Interviewer: How does a small protein grip a surface where hydrophobic side chains lie among acids and bases? That is the problem posed by this 4Fe-4S ferredoxin-type domain-containing protein from Betaproteobacteria.

The target sequence is: MTKNTANIANAAACKQAPGVIVPIVNFKRCEGKADCVVVCPENVFEIRRIDAEDYQELGFFNKFKLRVHGMQVAYTPNADACMACGLCVKACPEKAITLARAA

The starting design, a helical minibinder of 80 residues, is: GEEEFAKYGPHSPENLARFRAVKARREKNYHKEKLIEGAMIIALMAIDYAEKTGSKKAIRRARRITRRARRFIRRVRALD

Structure prediction before any mutation:
């Protein structure tokens, strides 16, 4: 009885369905540099001015950082298209992006 | 590197080229980014101290350092 067939099948099924794993942007780290936009093959990200609601949730120090960097952060309006490729995680110079299961 | 991306494969050559260009741009701008980071850290440390002590003098100092950091960052961003 061999168990290698199950391991091969698991390796072949490494890809995620779209939107099962999505990128999460940490606004405490994000500086709006847009590297994620450039590298994402599925056009998941949008750089825009942080919403007032999200800004209010930040501590004073993080509000200061955003004002210095121009109030721009990455949102994920097309997270449903994410294929969990990891390019955005590796590309972000501020390490602001992680991959997590969608809620 | 590029070996790590093989396990997430397949990536198109175009996507890998864009990723490499992004990384090369960050390496080219490394020193400018470190200068900006340093100015930010100095300002954040002053803010943290002012918040912890609540001193009027420390708050005024933190405001001054913050304005200097923003000006410095603008100048660094203007360099080639």
């Amino acid at each position: 009885m061999t168990k290698n067939t199950a391991n091969i099948a698991n390796a072949a099924a490494c890809k995620q369905a779209p939107g099962v794993i999505v990128p999460i942007v940490n606004f405490k780290r994000c500086e709006g540099k847009a590297d994620c936009v450039v590298v994402c093959p599925e056009n998941v990200f949008e750089i825009r001015r942080i919403d007032a609601e999200d800004y209010q949730e930040l501590g004073f120090f993080n509000k200061f950082k955003l004002r210095v960097h121009g109030m721009q952060v990455a949102y994920t309006p097309n997270a449903d298209a994410c294929m969990a490729c990891g390019l955005c995680v590796k590309a972000c110079p501020e390490k602001a992006i992680t991959l997590a299961r969608a809620a | 590197g590029e070996e790590e991306f093989a396990k997430y494969g397949p990536h198109s050559p175009e996507n890998l080229a864009r990723f490499r260009a992004v990384k090369a741009r960050r390496e080219k701008n490394y020193h400018k980014e470190k200068l900006i980071e340093g100015a930010m850290i100095i300002a954040l440390m002053a803010i943290d101290y002012a918040e912890k002590t609540g001193s009027k003098k420390a708050i005024r100092r933190a405001r001054r350092i913050t304005r200097r950091a923003r000006r410095f960052i603008r100048r660094v961003r203007a360099l080639d």

Designer: It has to cover the nonpolar groups while leaving nearby charges with water or a partner. All structures and binding changes discussed here are computed predictions, with no measurement to confirm them.

Interviewer: What happens with F to L at position 19 and D to F at position 48, both in the binder's second helix?

Designer: The pair is predicted to be tolerated, without gain, so the starting design remains the current lead. The ring at 19 touches target V39, L87, K90 and A91, whereas the smaller leucine, in a shifted pose, reaches only K90 and A91. Neither residue at 48 makes a lasting contact.

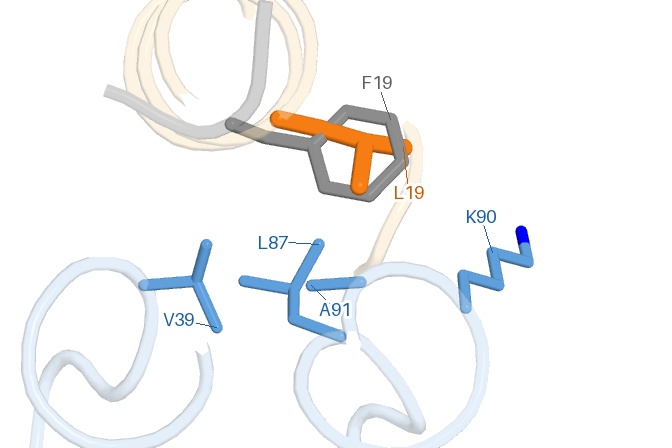
F to L at position 19, with the old side chain gray, the new one orange and target V39, L87, K90 and A91 blue. Throughout, dashed lines are the polar contacts of just the one model drawn; the text follows the consensus of the predictions, so the two can differ.

Interviewer: And F to Y at position 19, with D to E at position 48?

Designer: This mutant ranks about the same and is not kept. Tyrosine preserves the ring's contacts except with target V39, and the longer glutamate reaches target F61. Binder K23, meanwhile, loses its hydrogen bond to the target backbone.

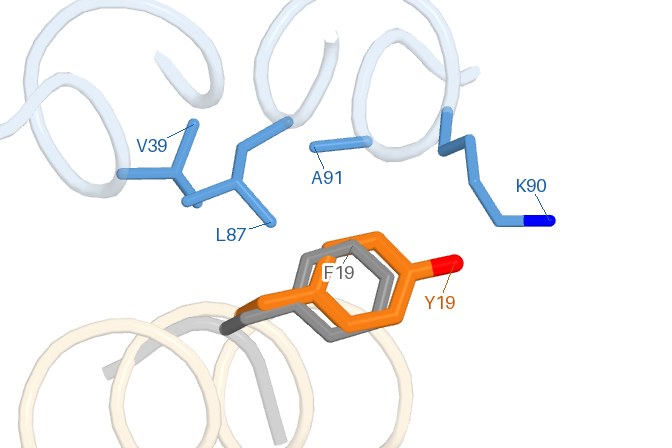
F to Y at position 19, beside target V39, L87, K90 and A91.

Interviewer: What about E to Q at position 4, in the first helix?

Designer: The predicted effect is neutral, and the current lead stands. Removing the charge breaks a salt bridge to target K90 and the pose moves, so that bridge seems dispensable here.

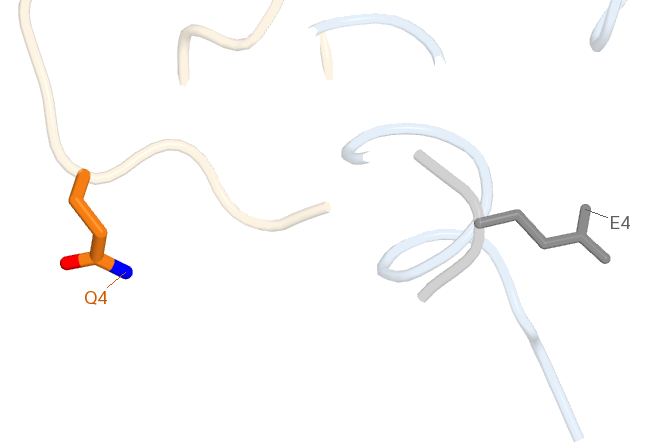
E to Q at position 4, with the old binder laid onto the new pose.

Interviewer: Next door, what does F to L at position 5 do?

Designer: It is predicted to be advantageous, and this mutant becomes the current lead. Phenylalanine rests against target L87, while leucine touches both L87 and K90. The branched side chain may fit better against the nonpolar stem of that lysine, even though binder F19 loses touch with target V39.

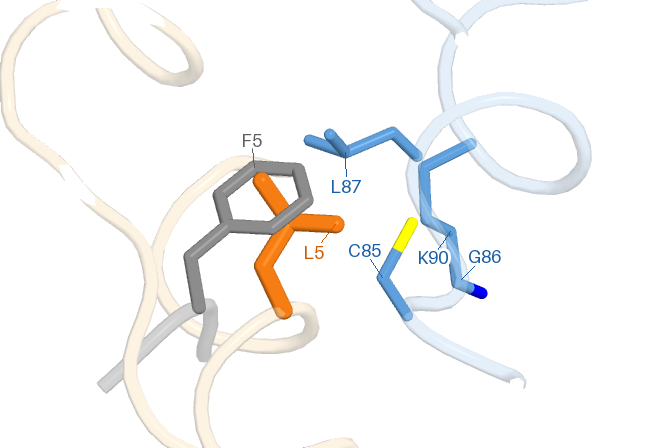
F to L at position 5, near target C85, G86, L87 and K90.

Interviewer: How do R to Q at position 26 and I to M at position 47 fare?

Designer: The mutant ranks better, and both second-helix mutations are carried forward. Arginine forms a salt bridge with target D35 but sits near the positive target K33. Glutamine avoids that repulsion, stays against target P93, and hydrogen bonds to D35 and the backbone of A91. Methionine touches target F60 and F64, as isoleucine does. This comparison cannot divide the credit.

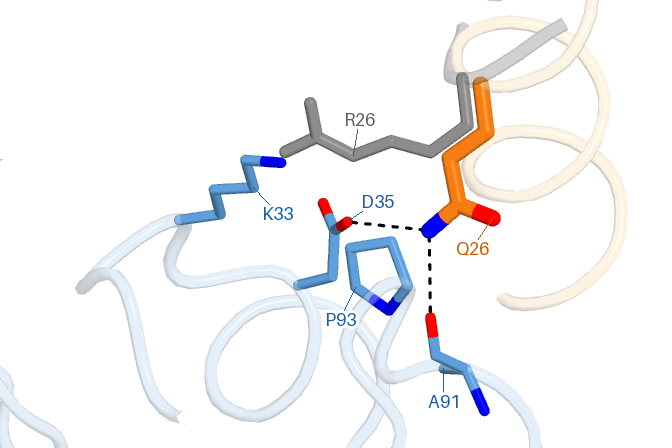
R to Q at position 26, among target K33, D35, A91 and P93.

Interviewer: What follows from N to E at position 15?

Designer: It is predicted to be tolerated, but is not adopted. Either residue, early in the second helix, lies against target P41 and L87. Binder R18 loses its hydrogen bond to the backbone of target V38 at no evident cost.

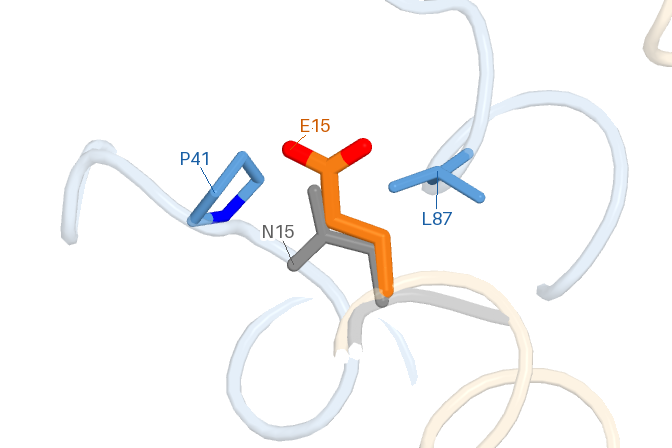
N to E at position 15, next to target P41 and L87.

Interviewer: And a charge reversal, R to E at position 25?

Designer: The ranking hardly moves, so arginine stays. Its salt bridge to target D35 disappears, and glutamate finds no steady partner. Water competes for surface charges, which may be why the bridge is worth little.

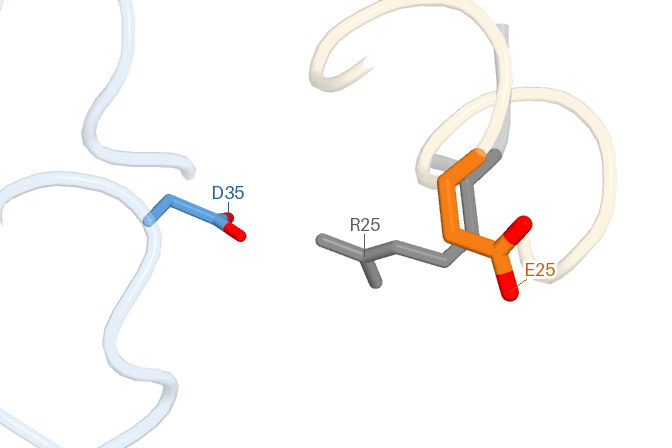
R to E at position 25, with target D35.

Interviewer: What about V to Y at position 22?

Designer: That is predicted to be severely damaging, and it is dropped. Valine nestles against target D35, V38 and V39, while the tyrosine mutant has no reliable bound arrangement. The likely reason is that a large ring cannot fit where the second helix approaches so closely.

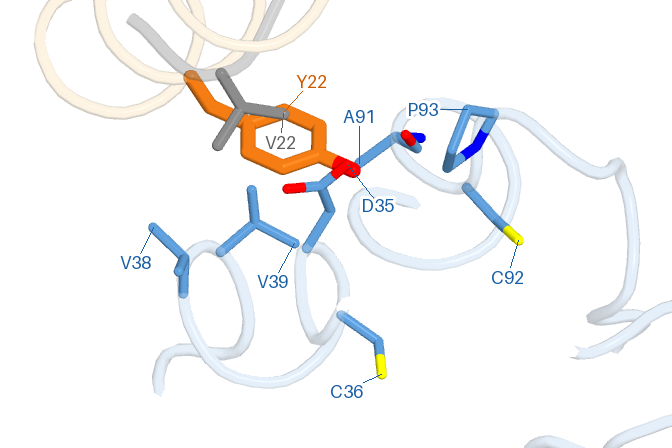
V to Y at position 22, laid onto the earlier pose, with target residues including D35, V38 and V39.

Interviewer: One turn away, how does R to F at position 18 do?

Designer: It is expected to be a weaker binder and is set aside. Phenylalanine cannot donate arginine's hydrogen bond to the backbone of target V38, and only grazes V38 and V39. That bond also vanishes harmlessly in the position 15 mutant, so a poorly buried ring may be part of the cost.

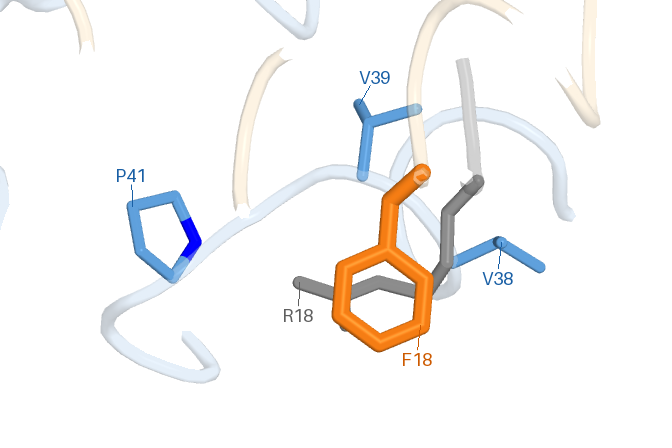
R to F at position 18, near target V38, V39 and P41.

Interviewer: Suppose F to L at position 19 comes with Q to R at position 26?

Designer: The predicted effect is strongly negative, and neither is kept. Leucine loses target L87, and arginine trades glutamine's hydrogen bonds for a salt bridge to target D35, back beside K33. Binder E4 and L5 also lose target K90 and L87, respectively. Since leucine at 19 is tolerated in the earlier pair, the arginine or the combination may be responsible.

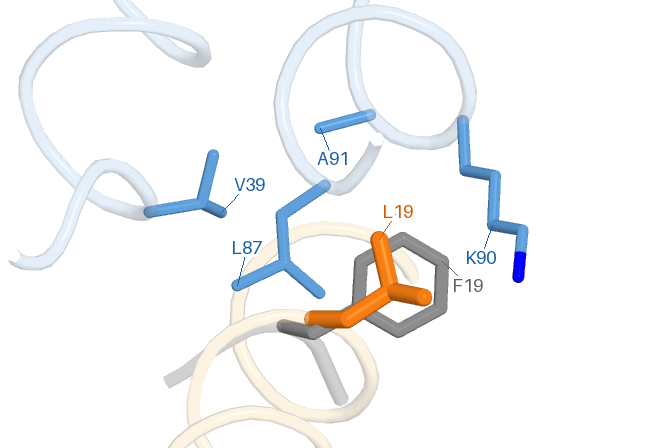
F to L at position 19, facing target V39, L87, K90 and A91.

Interviewer: And F to W at position 19?

Designer: It ranks level with the current lead, which keeps phenylalanine. The larger ring adds target V39 to L87, K90 and A91, while binder L44 loses target K65. There appears to be room here, but no reward for filling it.

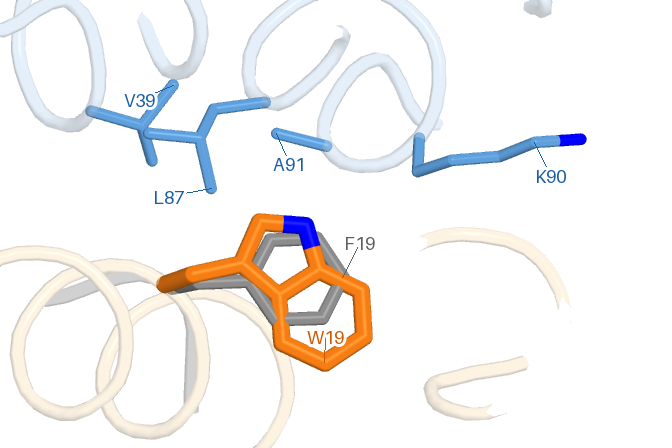
F to W at position 19, against target V39, L87, K90 and A91.

Interviewer: In the third helix, what does I to M at position 73 do?

Designer: Predicted binding is essentially unchanged, so isoleucine stays. Methionine settles against target V68, which isoleucine only brushes, but binder R77 loses its hydrogen bond to the backbone of that valine. The two effects may cancel.

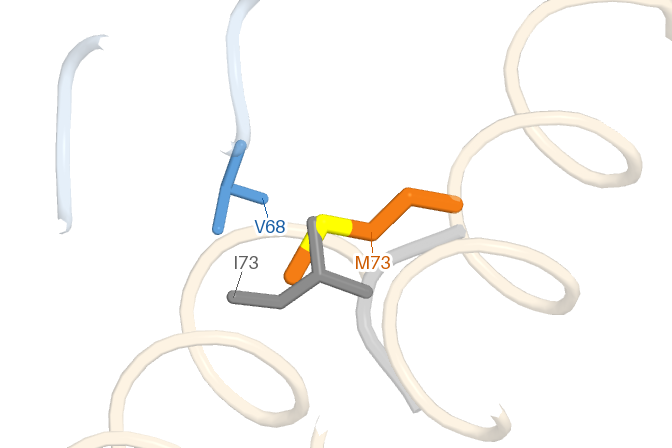
I to M at position 73, beside target V68.

Interviewer: What of E to D at position 4 with K to D at position 23?

Designer: This mutant is less likely to bind, by the model, and is discarded. The shorter acid at 4 still touches target K90 but loses the salt bridge, and aspartate at 23 cannot replace lysine's hydrogen bond to that residue's backbone. Earlier mutants lose each link without penalty, so losing both, or adding negative charge at 23, may be what matters.

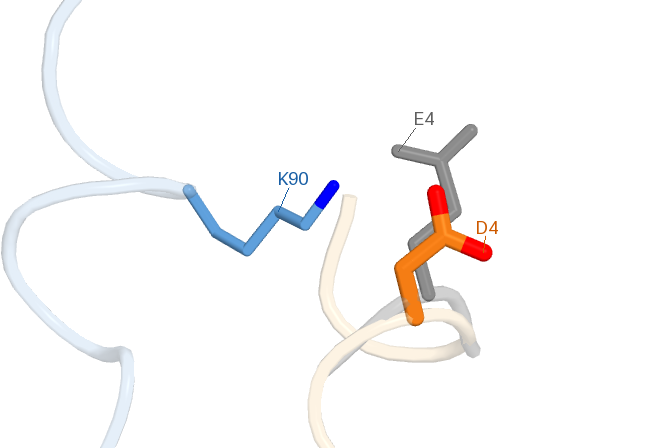
E to D at position 4, near target K90, with the old binder laid onto the new pose.

Interviewer: How does M to K at position 40 turn out?

Designer: The predicted effect is positive, making this the current lead. Methionine, in the second helix, contacts target F64, K65, V68 and H69, while lysine keeps only V68. However, the pose shifts: binder Y30 gains target P93 and a hydrogen bond to E94, and binder E33 escapes the like charges of target E31 and E94. The benefit plausibly comes from that rearrangement.

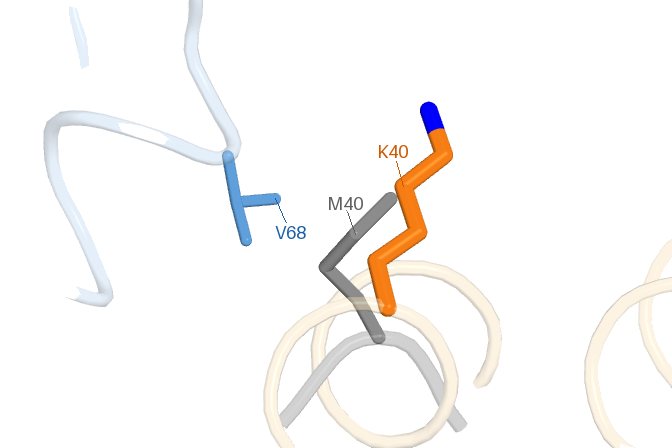
M to K at position 40, near target V68, with the old binder laid onto the new pose.

Interviewer: From there, what about M to I at position 47?

Designer: It ranks worse, so methionine is retained. Methionine now has no stable target contact, whereas isoleucine meets target F60 and F64. With it the binder moves, its Q26 and Y30 leave target P93, and the hydrogen bond to target E94 breaks. A local gain seems to cost a better overall placement.

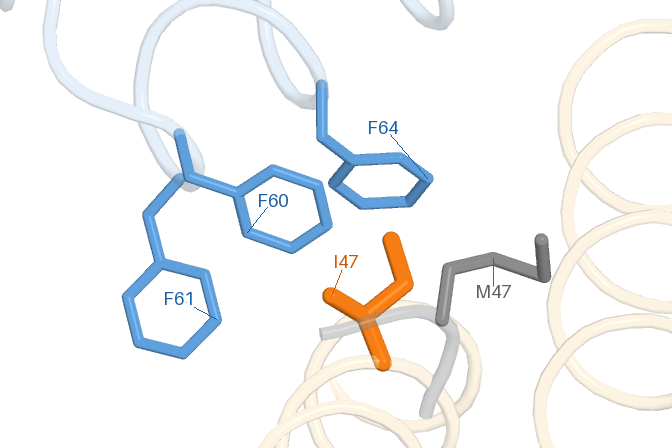
M to I at position 47, near target F60, F61 and F64, with the old binder laid onto the new pose.

Interviewer: And L to Y at position 5, with Y to R at position 30?

Designer: This is expected to be a much weaker binder and goes no further. Tyrosine at 5 gives up target L87 and K90 and merely skims target K15. Arginine at 30 holds neither target P93 nor E94. The pose changes too, and either mutation could be the main cause.

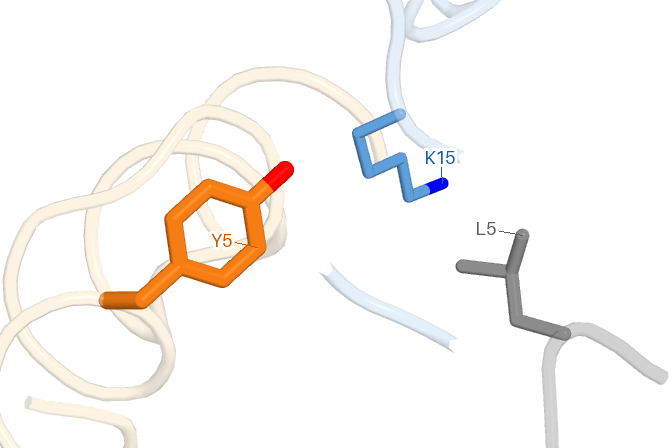
L to Y at position 5, near target K15, with the old binder laid onto the new pose.

Interviewer: What does N to E at position 15 do in the current lead?

Designer: Again the predicted effect is neutral, and asparagine stays. Contacts with target P41 and L87 persist, suggesting that they depend little on this side chain's charge.

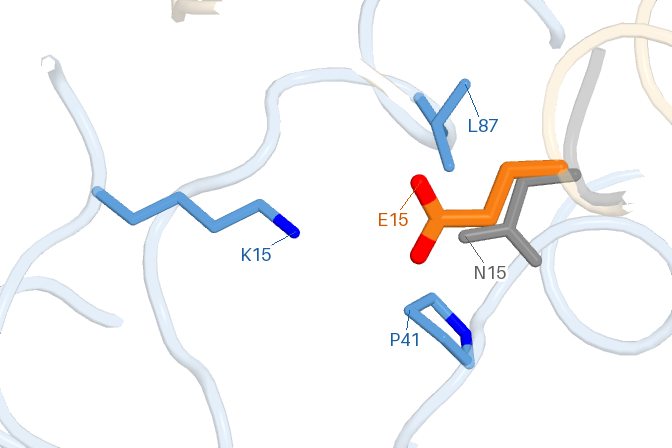
N to E at position 15, with target K15, P41 and L87.

Interviewer: How about Q to S at position 26?

Designer: It is predicted to be tolerated, though not carried forward. Serine still touches target P93 but lacks the hydrogen bonds to D35 and A91, while binder K23 gains contact with that alanine. Those bonds therefore look optional, and being uncharged near target K33 may matter more.

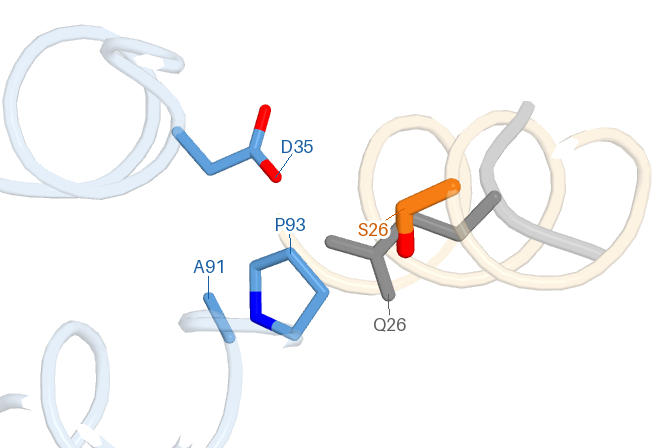
Q to S at position 26, beside target D35, A91 and P93.

Interviewer: And H to L at position 11, with Y to F at position 30?

Designer: The mutant ranks far worse and is rejected. In the binder's loop, leucine loses histidine's hydrogen bond to the backbone of target C85 and its contact with L87. Phenylalanine lacks the hydroxyl for bonding to target E94 and, in a shifted pose, leaves P93 too. Both polar groups may help position the binder, but neither is tested alone.

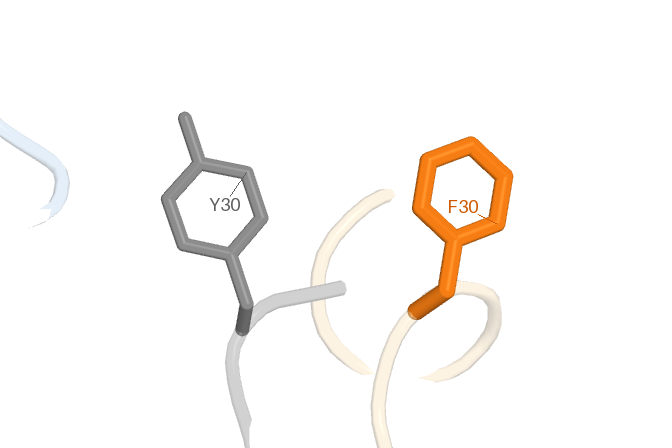
Y to F at position 30, with the old binder laid onto the new pose.

Interviewer: Which design is best overall?

Designer: The current lead, which ranks far better than the start. It carries F to L at position 5, R to Q at position 26, M to K at position 40 and I to M at position 47.

Its sequence is: GEEELAKYGPHSPENLARFRAVKARQEKNYHKEKLIEGAKIIALMAMDYAEKTGSKKAIRRARRITRRARRFIRRVRALD

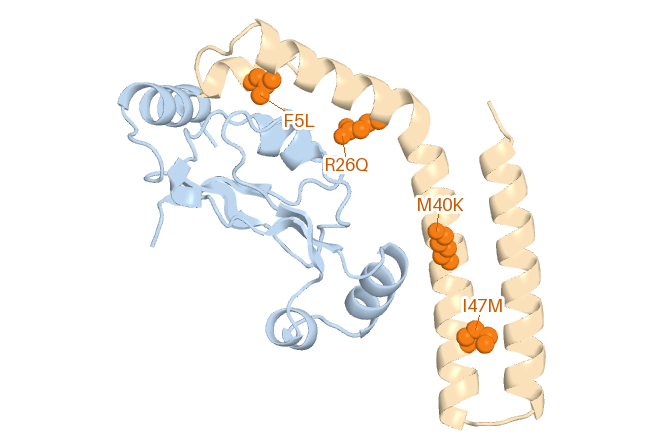
The final complex, with the target pale blue, the binder pale orange and side chains that differ from the start as orange spheres.

Interviewer: So what does this target want from a binder?

Designer: The predictions favor nonpolar side chains of suitable size: leucine at 5 against target L87 and K90, a compact valine at 22 against target V38 and V39, and a hydrophobic residue at the more permissive 19, where several rings serve. Around these, they favor keeping binder H11, R18, K23 and Y30, all able to donate hydrogen bonds, though only R18 is tested singly. An uncharged polar residue suits 26. Lysine at 40 and methionine at 47 are preferred, apparently for a pose that brings binder Y30 to target P93 and E94.

They disfavor a bulky ring at 22, phenylalanine at 18, aspartates at both 4 and 23, and leucine at 19 combined with arginine at 26. They also disfavor replacing Y30 along with L5 or H11, or gaining local contact at the expense of the whole binder's placement.